The target is a transcription regulator PadR N-terminal domain-containing protein: MEKSLRERLVKSHLDLIVLWLLKTKPRWGYEINIEIRERFKVYLSAGTLYPLLHSLEDKRYLEGVWESEKGRGRRIYRITPEGELFLSAGEKASQELLRKLSSNSEQT

The starting binder is a 116-residue nanobody (VHH): EVQLVESGGGLVQPGRSLTLSCAASGFTGRFLVVGWYRQAPGKQRELVAAIIDKRPEYADSVKGRFTISRDNAKNSIYLQMNSLRPEDTALYYCAAGPIDGDLEYWGQGTQVTVSS

Modelled complex:
Amino acid sequence: MEKSLRERLVKSHLDLIVLWLLKTKPRWGYEINIEIRERFKVYLSAGTLYPLLHSLEDKRYLEGVWESEKGRGRRIYRITPEGELFLSAGEKASQELLRKLSSNSEQT
Amino acid sequence: EVQLVESGGGLVQPGRSLTLSCAASGFTGRFLVVGWYRQAPGKQRELVAAIIDKRPEYADSVKGRFTISRDNAKNSIYLQMNSLRPEDTALYYCAAGPIDGDLEYWGQGTQVTVSS
């Protein structure tokens, strides 16, 4: 029950979670997937993760830059100022929802 | 053993087109990342184009002129090069890998020379 609910909540907030991970440092797509698995215990296929990354890039909430290192080709993602604003708004909206759900403020 | 073999290089005049092909063998899975790199004499190897999953990306210098594509059924990777310029002269390498940022497999390269 709790595992299924946690997984549903994580999957419904993947855009915010990805942006949150990128706020701490730039990351490549493989690293993002490992962090989500280790921190949230949710496995994402490449077929789920990369369309999300492309969508966030199209919205300019993150940007990707190709880096070469020892002949390797990595696309490093970083959050943009627009992405930070979206993340902040999403955090605020989520807090307000939880506050209302936990409130017994219905009066008289 | 995984091998990548490029073909289609050659000498062409400026403004002409050329199609590079890359055949992959010895790999039973699917590459997440495929790409083309080039190296001109005296320069560092640079990305030309790549596909991660299904989305192509291009270097600014080739955007609008080059098109990367792949055929998963044939394990083949293509680079269509239009409106070629002398500065496109380079050894072109095909590369592929099963995970993002790990282009584990590289070809030997095919020479493209753009000259009058």
């Amino acid at each position: 029950m709790e595992k299924s609910l946690r997984e549903r909540l994580v999957k419904s907030h993947l855009d915010l979670i990805v942006l949150w991970l990128l706020k701490t440092k730039p990351r490549w797509g493989y690293e993002i997937n490992i962090e989500i698995r280790e921190r949230f215990k949710v496995y994402l296929s490449a077929g789920t993760l990369y369309p999300l990354l492309h969508s966030l890039e199209d919205k300019r909430y993150l940007e990707g830059v190709w880096e070469s290192e020892k002949g390797r080709g990595r696309r490093i993602y970083r959050i943009t100022p627009e992405g930070e604003l979206f993340l902040s708004a999403g955090e605020k909206a989520s807090q307000e929802l939880l506050r209302k759900l936990s409130s017994n403020s219905e009066q008289t | 053993e995984v091998q990548l073999v490029e073909s289609g290089g050659g000498l062409v005049q400026p403004g002409r087109s050329l199609t590079l092909s890359c055949a992959a063998s010895g790999f039973t899975g699917r590459f997440l990342v495929v790409g083309w790199y080039r190296q001109a004499p005296g320069k560092q190897r640079e990305l030309v184009a790549a596909i991660i999953d299904k989305r192509p990306e291009y270097a600014d210098s080739v955007k609008g002129r080059f098109t990367i594509s792949r055929d998963n059924a044939k394990n083949s990777i293509y680079l269509q090069m239009n409106s070629l310029r002398p500065e496109d002269t380079a050894l072109y390498y095909c590369a592929a890998g099963p995970i993002d940022g790990d282009l584990e497999y590289w070809g030997q390269g095919t020479q493209v020379t753009v000259s009058s």

The target site spans a helical face bearing Tyr50 and His54, strand residues Trp66 and Arg75, and loop residues including Trp28 and Gly71 to Arg74. Numbering is sequential along each chain and follows no antibody scheme. All structures and binding effects are computed, and none has been tested experimentally. Each candidate mutates the incumbent, the best binder so far.

## Candidate 1

The mutation p.Ile52Tyr replaces a CDR2 residue resting against target Tyr50, Trp66 and Arg75. It is predicted to weaken binding greatly, and the starting design stays. No reliable pose emerges, so contacts offer no explanation, although the ring may be too bulky here.

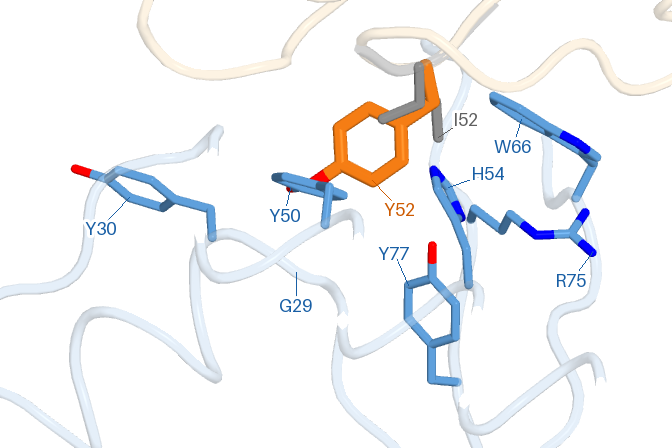
The p.Ile52Tyr variant is laid onto the earlier pose, with the old side chain gray, the new one orange, and target residues including Tyr50, Trp66 and Arg75 blue. The close-ups each come from a single predicted structure, whose polar contacts are dashed; the description keeps to bonds found in a majority of the models.

## Candidate 2

In CDR3, p.Asp102Glu changes a residue that grazes target Trp28, Arg72 and Gly73, and p.Leu103Met changes one lying against Gly73. The pair outperforms in silico and becomes the incumbent.

Glu102 packs against target Trp28 and Arg74 and forms a salt bridge with Arg72. Met103 adds contact with target Trp66 and a backbone hydrogen bond to Gly73. Longer reach plausibly outweighs the hydrogen bonds lost at binder Asp100, though neither mutation can be credited alone.

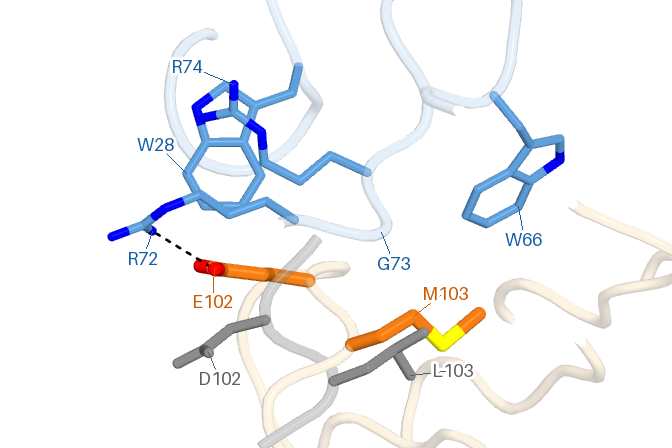
Mutations p.Asp102Glu and p.Leu103Met appear with target Trp28, Trp66 and Arg72 to Arg74.

## Candidate 3

The CDR1 mutation p.Leu32Ile alters a contact with target Ala46 and Tyr50, while p.Arg55Gln replaces a CDR2 residue that touches target His54 and pairs with Asp58. The candidate is far inferior by the score and is dropped. Ile32 loses target Tyr50, and neutral Gln55 keeps His54 but loses the salt bridge. Either loss could be responsible.

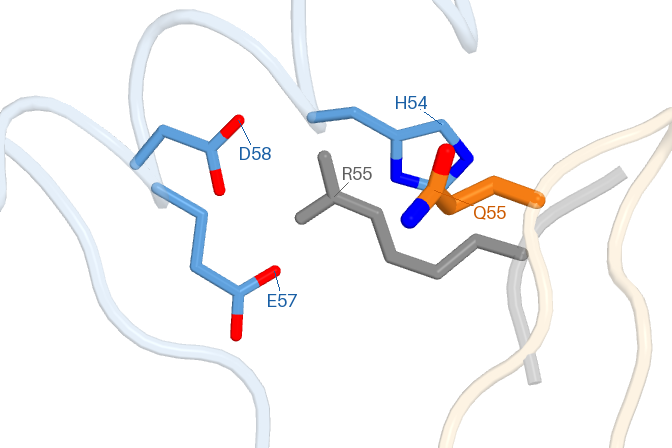
The p.Arg55Gln mutation is shown beside target His54, Glu57 and Asp58.

## Candidate 4

Here p.Asp53Gly removes a CDR2 side chain touching target Tyr50, and p.Met103Phe changes the contact with target Trp66 and Gly73. The combination is expected to reduce affinity and is not kept. Phe103 preserves the methionine's contacts, whereas Gly53 makes no lasting contact, suggesting that the cost lies at position 53.

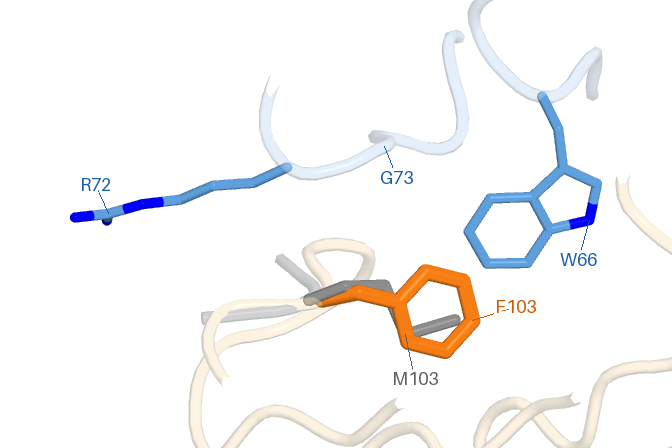
The p.Met103Phe mutation appears with target Trp66, Arg72 and Gly73.

## Candidate 5

The single mutation p.Asp53Tyr replaces the same aspartate beside target Tyr50. It is predicted to strengthen binding and is carried forward. Tyr53 covers target Ala46, Gly47, Tyr50 and Pro51, a largely nonpolar helical patch that probably suits a broad ring. Elsewhere, binder Glu102 gains a salt bridge with target Arg74, and binder Leu32 leaves Ala46.

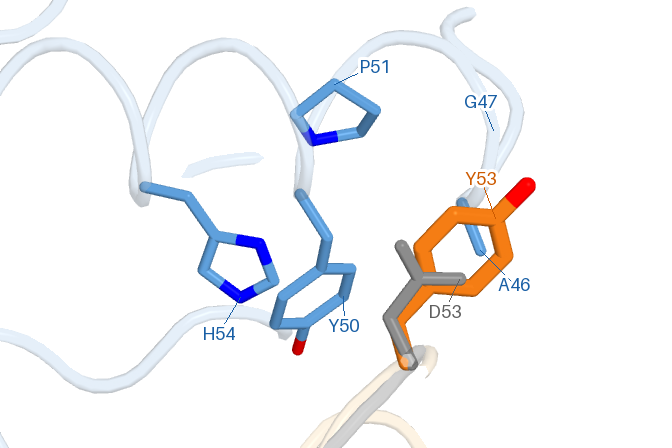
The p.Asp53Tyr mutation is shown with target Ala46, Gly47, Tyr50 and Pro51.

## Candidate 6

With p.Tyr53Gly, the ring covering that patch is removed. The candidate underperforms heavily in silico, so tyrosine stays. Gly53 has no persistent contact, and binder Ile52 loses target Arg75, which suggests that the ring also steadies its neighbor.

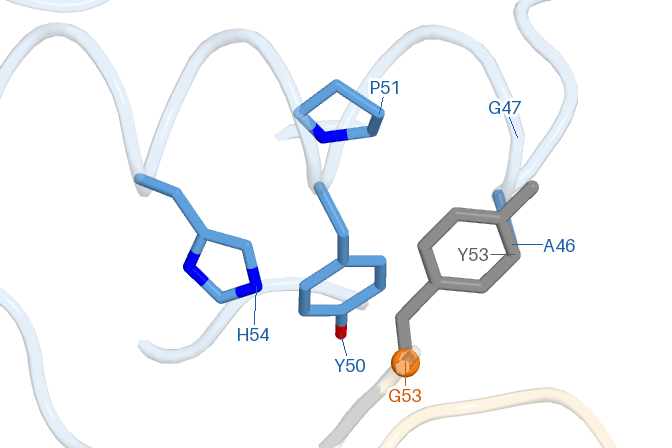
Target Ala46, Gly47, Tyr50 and Pro51 are drawn around p.Tyr53Gly.

## Candidate 7

Mutations p.Ile52Val and p.Tyr53Thr shrink adjacent residues, the first touching target Tyr50, Trp66 and Arg75 and the second the helical patch. They are expected to reduce affinity sharply and are discarded. The model finds no dependable pose. Both side chains may be too short, but their effects cannot be separated.

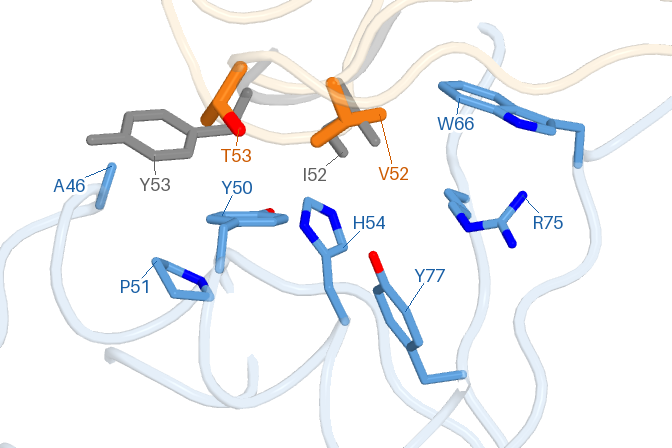
Mutations p.Ile52Val and p.Tyr53Thr appear with target Tyr50, Pro51, Trp66 and Arg75.

## Candidate 8

The mutation p.Tyr53Asn replaces the ring on the helical patch, and p.Ile99Glu changes a CDR3 residue with no stable contact. This candidate is inferior by the score, and the incumbent stands. Asn53 reaches only target Tyr50 while Glu99 remains unengaged, so reduced coverage of the helix is the likelier cause.

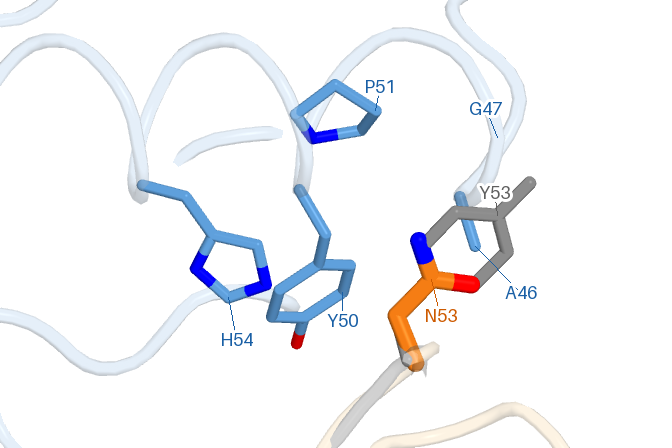
The p.Tyr53Asn mutation is drawn beside target Ala46, Gly47, Tyr50 and Pro51.

## Candidate 9

In p.Tyr53Arg, a long, charged side chain replaces the ring on target Ala46, Gly47, Tyr50 and Pro51. Binding is predicted to weaken greatly, and Tyr53 is retained. Arg53 only brushes the patch, and binder Leu32 and Ile52 both lose target Tyr50. Size alone apparently cannot substitute for an aromatic face.

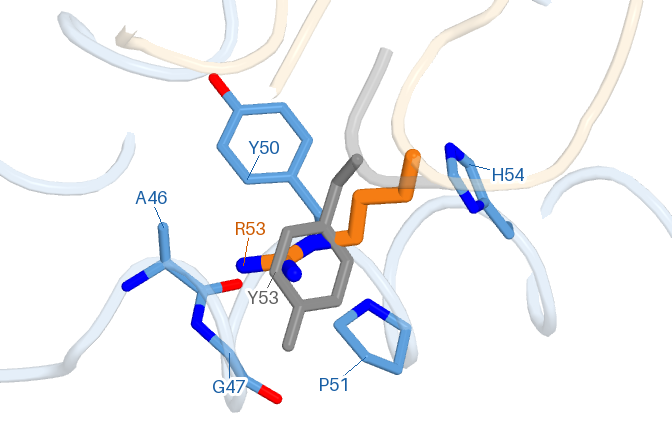
The p.Tyr53Arg mutation appears with target Ala46, Gly47, Tyr50 and Pro51.

## Candidate 10

The CDR2 mutation p.Glu57Asp shortens a residue that forms a salt bridge with target Arg75 but lies near the target's own Glu57. Alongside it, p.Met103Leu reverts the residue on target Trp66 and Gly73. The candidate performs comparably in silico, leaving the incumbent in place.

Asp57 keeps the bridge, avoids the like charge and hydrogen-bonds to target Trp66, while Leu103 loses its Trp66 contact. Gain and loss may cancel, or both may be small.

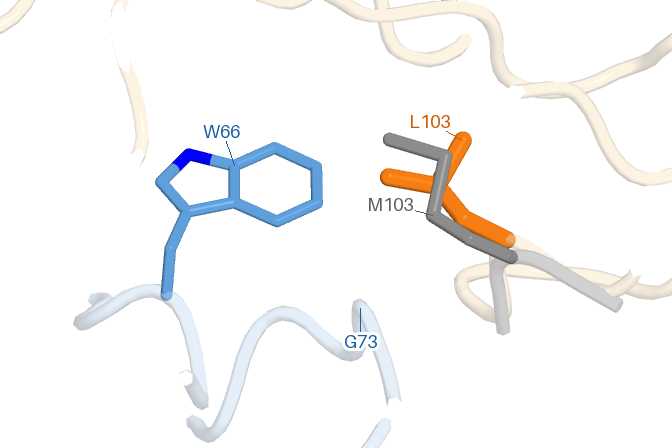
The p.Met103Leu mutation is shown with target Trp66 and Gly73.

## Candidate 11

Mutations p.Ile52Tyr and p.Glu57Trp replace the isoleucine on target Tyr50, Trp66 and Arg75 and the glutamate paired with Arg75. The result is far inferior by the score and is set aside.

The pose shifts. Tyr52 hydrogen-bonds to target Tyr77 but loses Tyr50, and Trp57 lies on target Trp66 with no salt bridge. Binder Leu47 and Ala50 lose Trp66, suggesting that the added bulk displaces existing packing.

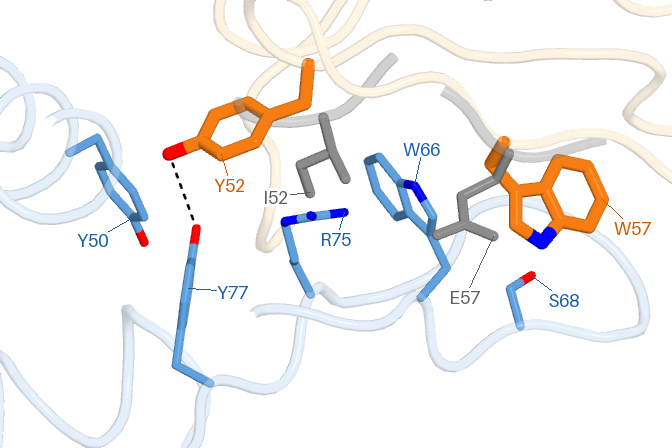
Mutations p.Ile52Tyr and p.Glu57Trp appear with target Tyr50, Trp66, Arg75 and Tyr77, the old binder laid onto the new pose.

## Candidate 12

Mutations p.Ile52Leu and p.Glu57Ser revisit the same contacts with target Tyr50, Trp66 and Arg75. Together they are expected to enhance affinity, and both enter the incumbent.

Leu52 keeps the isoleucine's packing and adds a hydrogen bond from its backbone to target His54. Ser57 gives up the Arg75 salt bridge but touches and hydrogen-bonds to target Trp66. Better fit and relief of repulsion from target Glu57 may both contribute.

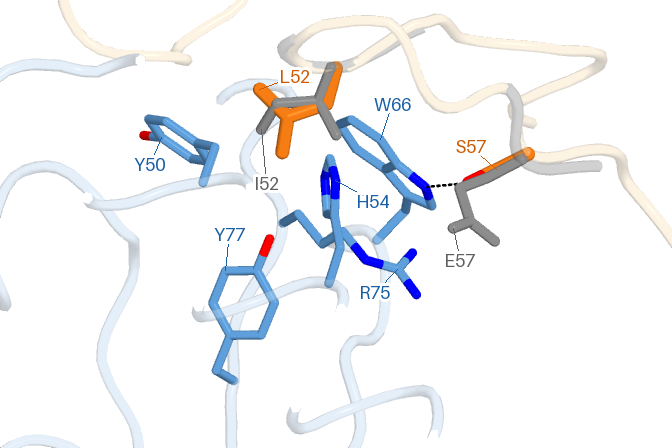
Mutations p.Ile52Leu and p.Glu57Ser are drawn with target Tyr50, His54, Trp66 and Arg75.

## Candidate 13

In CDR3, p.Pro98Asp changes a residue without lasting contact, and p.Met103Phe changes one that touches target Trp66 and makes backbone hydrogen bonds to Arg72 and Gly73. Predicted binding is essentially unchanged, and neither is adopted. Asp98 stays unengaged, and Phe103 keeps all but the Arg72 bond, so position 103 seems to tolerate different large hydrophobic residues.

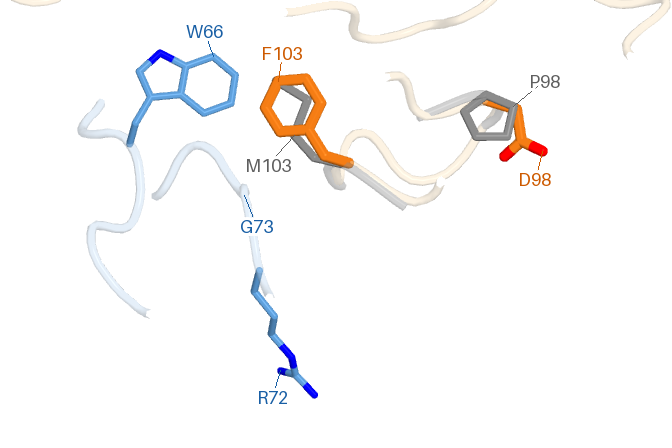
Mutations p.Met103Phe and p.Pro98Asp appear with target Trp66, Arg72 and Gly73.

## Candidate 14

In CDR2, p.Ala50Ser adds a hydroxyl against target Trp66, and p.Tyr53Ile replaces the ring on the helical patch. The pair underperforms by a wide margin in silico and is dropped. Without a trustworthy pose the cause is unresolved, though added polarity and loss of the ring are both plausible.

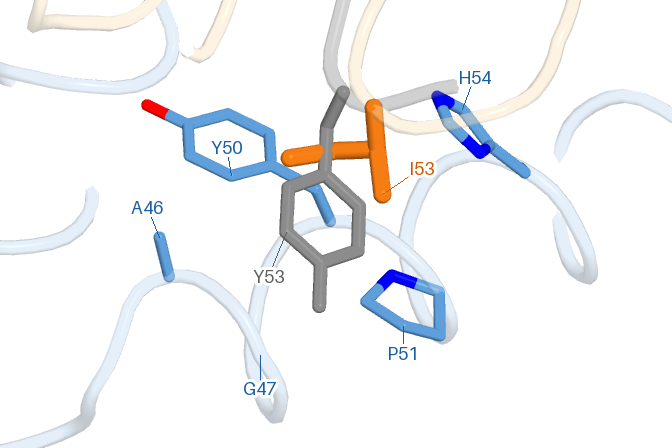
The p.Tyr53Ile mutation is shown beside target Ala46, Gly47, Tyr50 and Pro51.

## Candidate 15

The CDR1 mutation p.Val33Glu charges a residue touching target Trp66. With it, p.Arg55Gly removes a side chain that hydrogen-bonds to the target His54 backbone and pairs with Asp58. A large reduction in affinity is expected, and the incumbent holds. No convincing pose is available to explain this, but burying a charge or losing the arginine could each be costly.

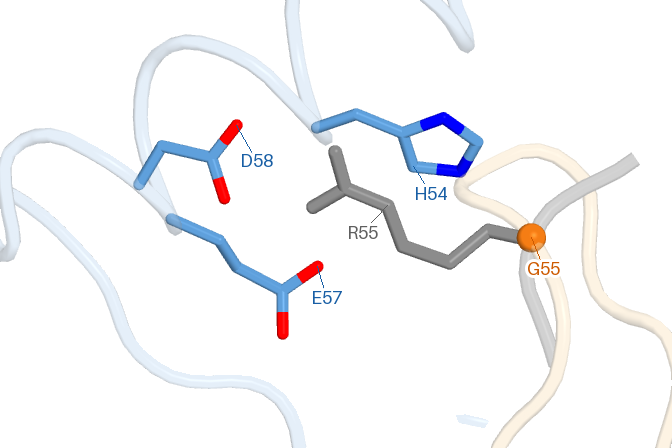
The p.Arg55Gly variant is laid onto the earlier pose beside target His54, Glu57 and Asp58.

## Candidate 16

The mutation p.Leu52Gln changes the residue on target Tyr50, Trp66 and Arg75, and p.Glu102Tyr changes the one on target Trp28, Arg72 and Arg74. They are predicted to weaken binding substantially and are not kept.

Both retain their packing partners, but Gln52 trades the hydrogen bond to target His54 for one to Tyr77, and Tyr102 loses the Arg72 salt bridge. A polar amide among aromatic rings and the missing charge may each contribute.

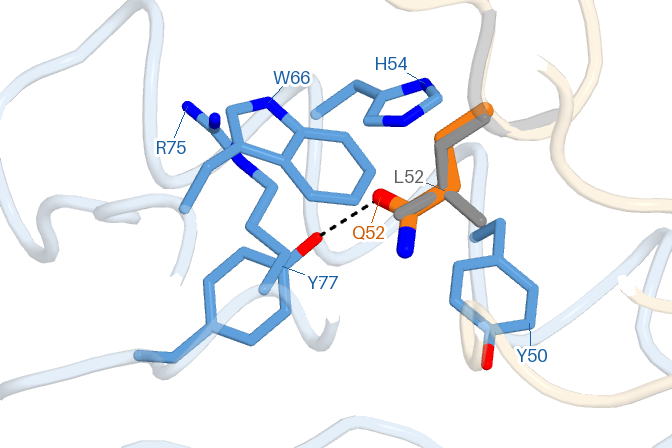
The p.Leu52Gln mutation appears with target Tyr50, His54, Trp66, Arg75 and Tyr77.

## Final design

The best design is candidate 12, which carries p.Ile52Leu, p.Asp53Tyr, p.Glu57Ser, p.Asp102Glu and p.Leu103Met. It is far superior to the start by the score, and its interface is modeled with confidence.

Its sequence is: EVQLVESGGGLVQPGRSLTLSCAASGFTGRFLVVGWYRQAPGKQRELVAAILYKRPSYADSVKGRFTISRDNAKNSIYLQMNSLRPEDTALYYCAAGPIDGEMEYWGQGTQVTVSS

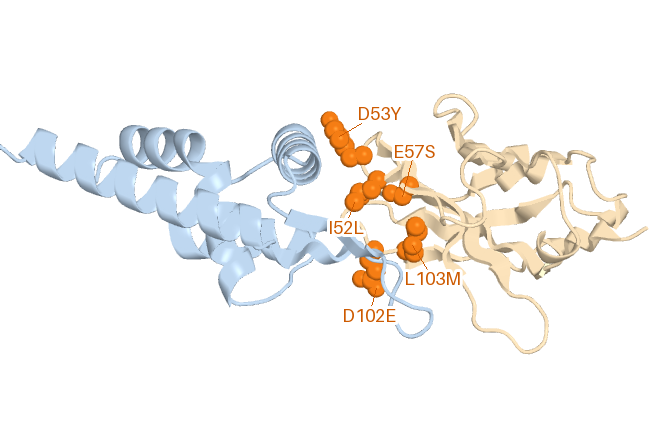
The final complex shows the target in pale blue and the binder in pale orange, with side chains that differ from the start as orange spheres.

The predictions favor a binder whose CDR2 covers target Tyr50 and Trp66. Binder position 53 has the clearest evidence: tyrosine spans the helical patch and outperforms aspartate, glycine and arginine in direct comparisons. The other preferences rest mostly on paired mutations. They point to a medium aliphatic residue such as leucine at 52, arginine at 55 facing target Asp58, and a small hydrogen-bonding residue at 57. In CDR3 they favor glutamate at 102 beside target Arg72 and a hydrophobic residue at 103, where methionine, leucine and phenylalanine all appear acceptable.

The predictions also favor preserving binder Leu32 against target Tyr50, and binder Val33, Leu47 and Ala50 around target Trp66. They argue against bulky rings at 52 and 57, polar replacements at 33, 50 and 52, loss of charge at 55 or 102, and removal of the ring at 53.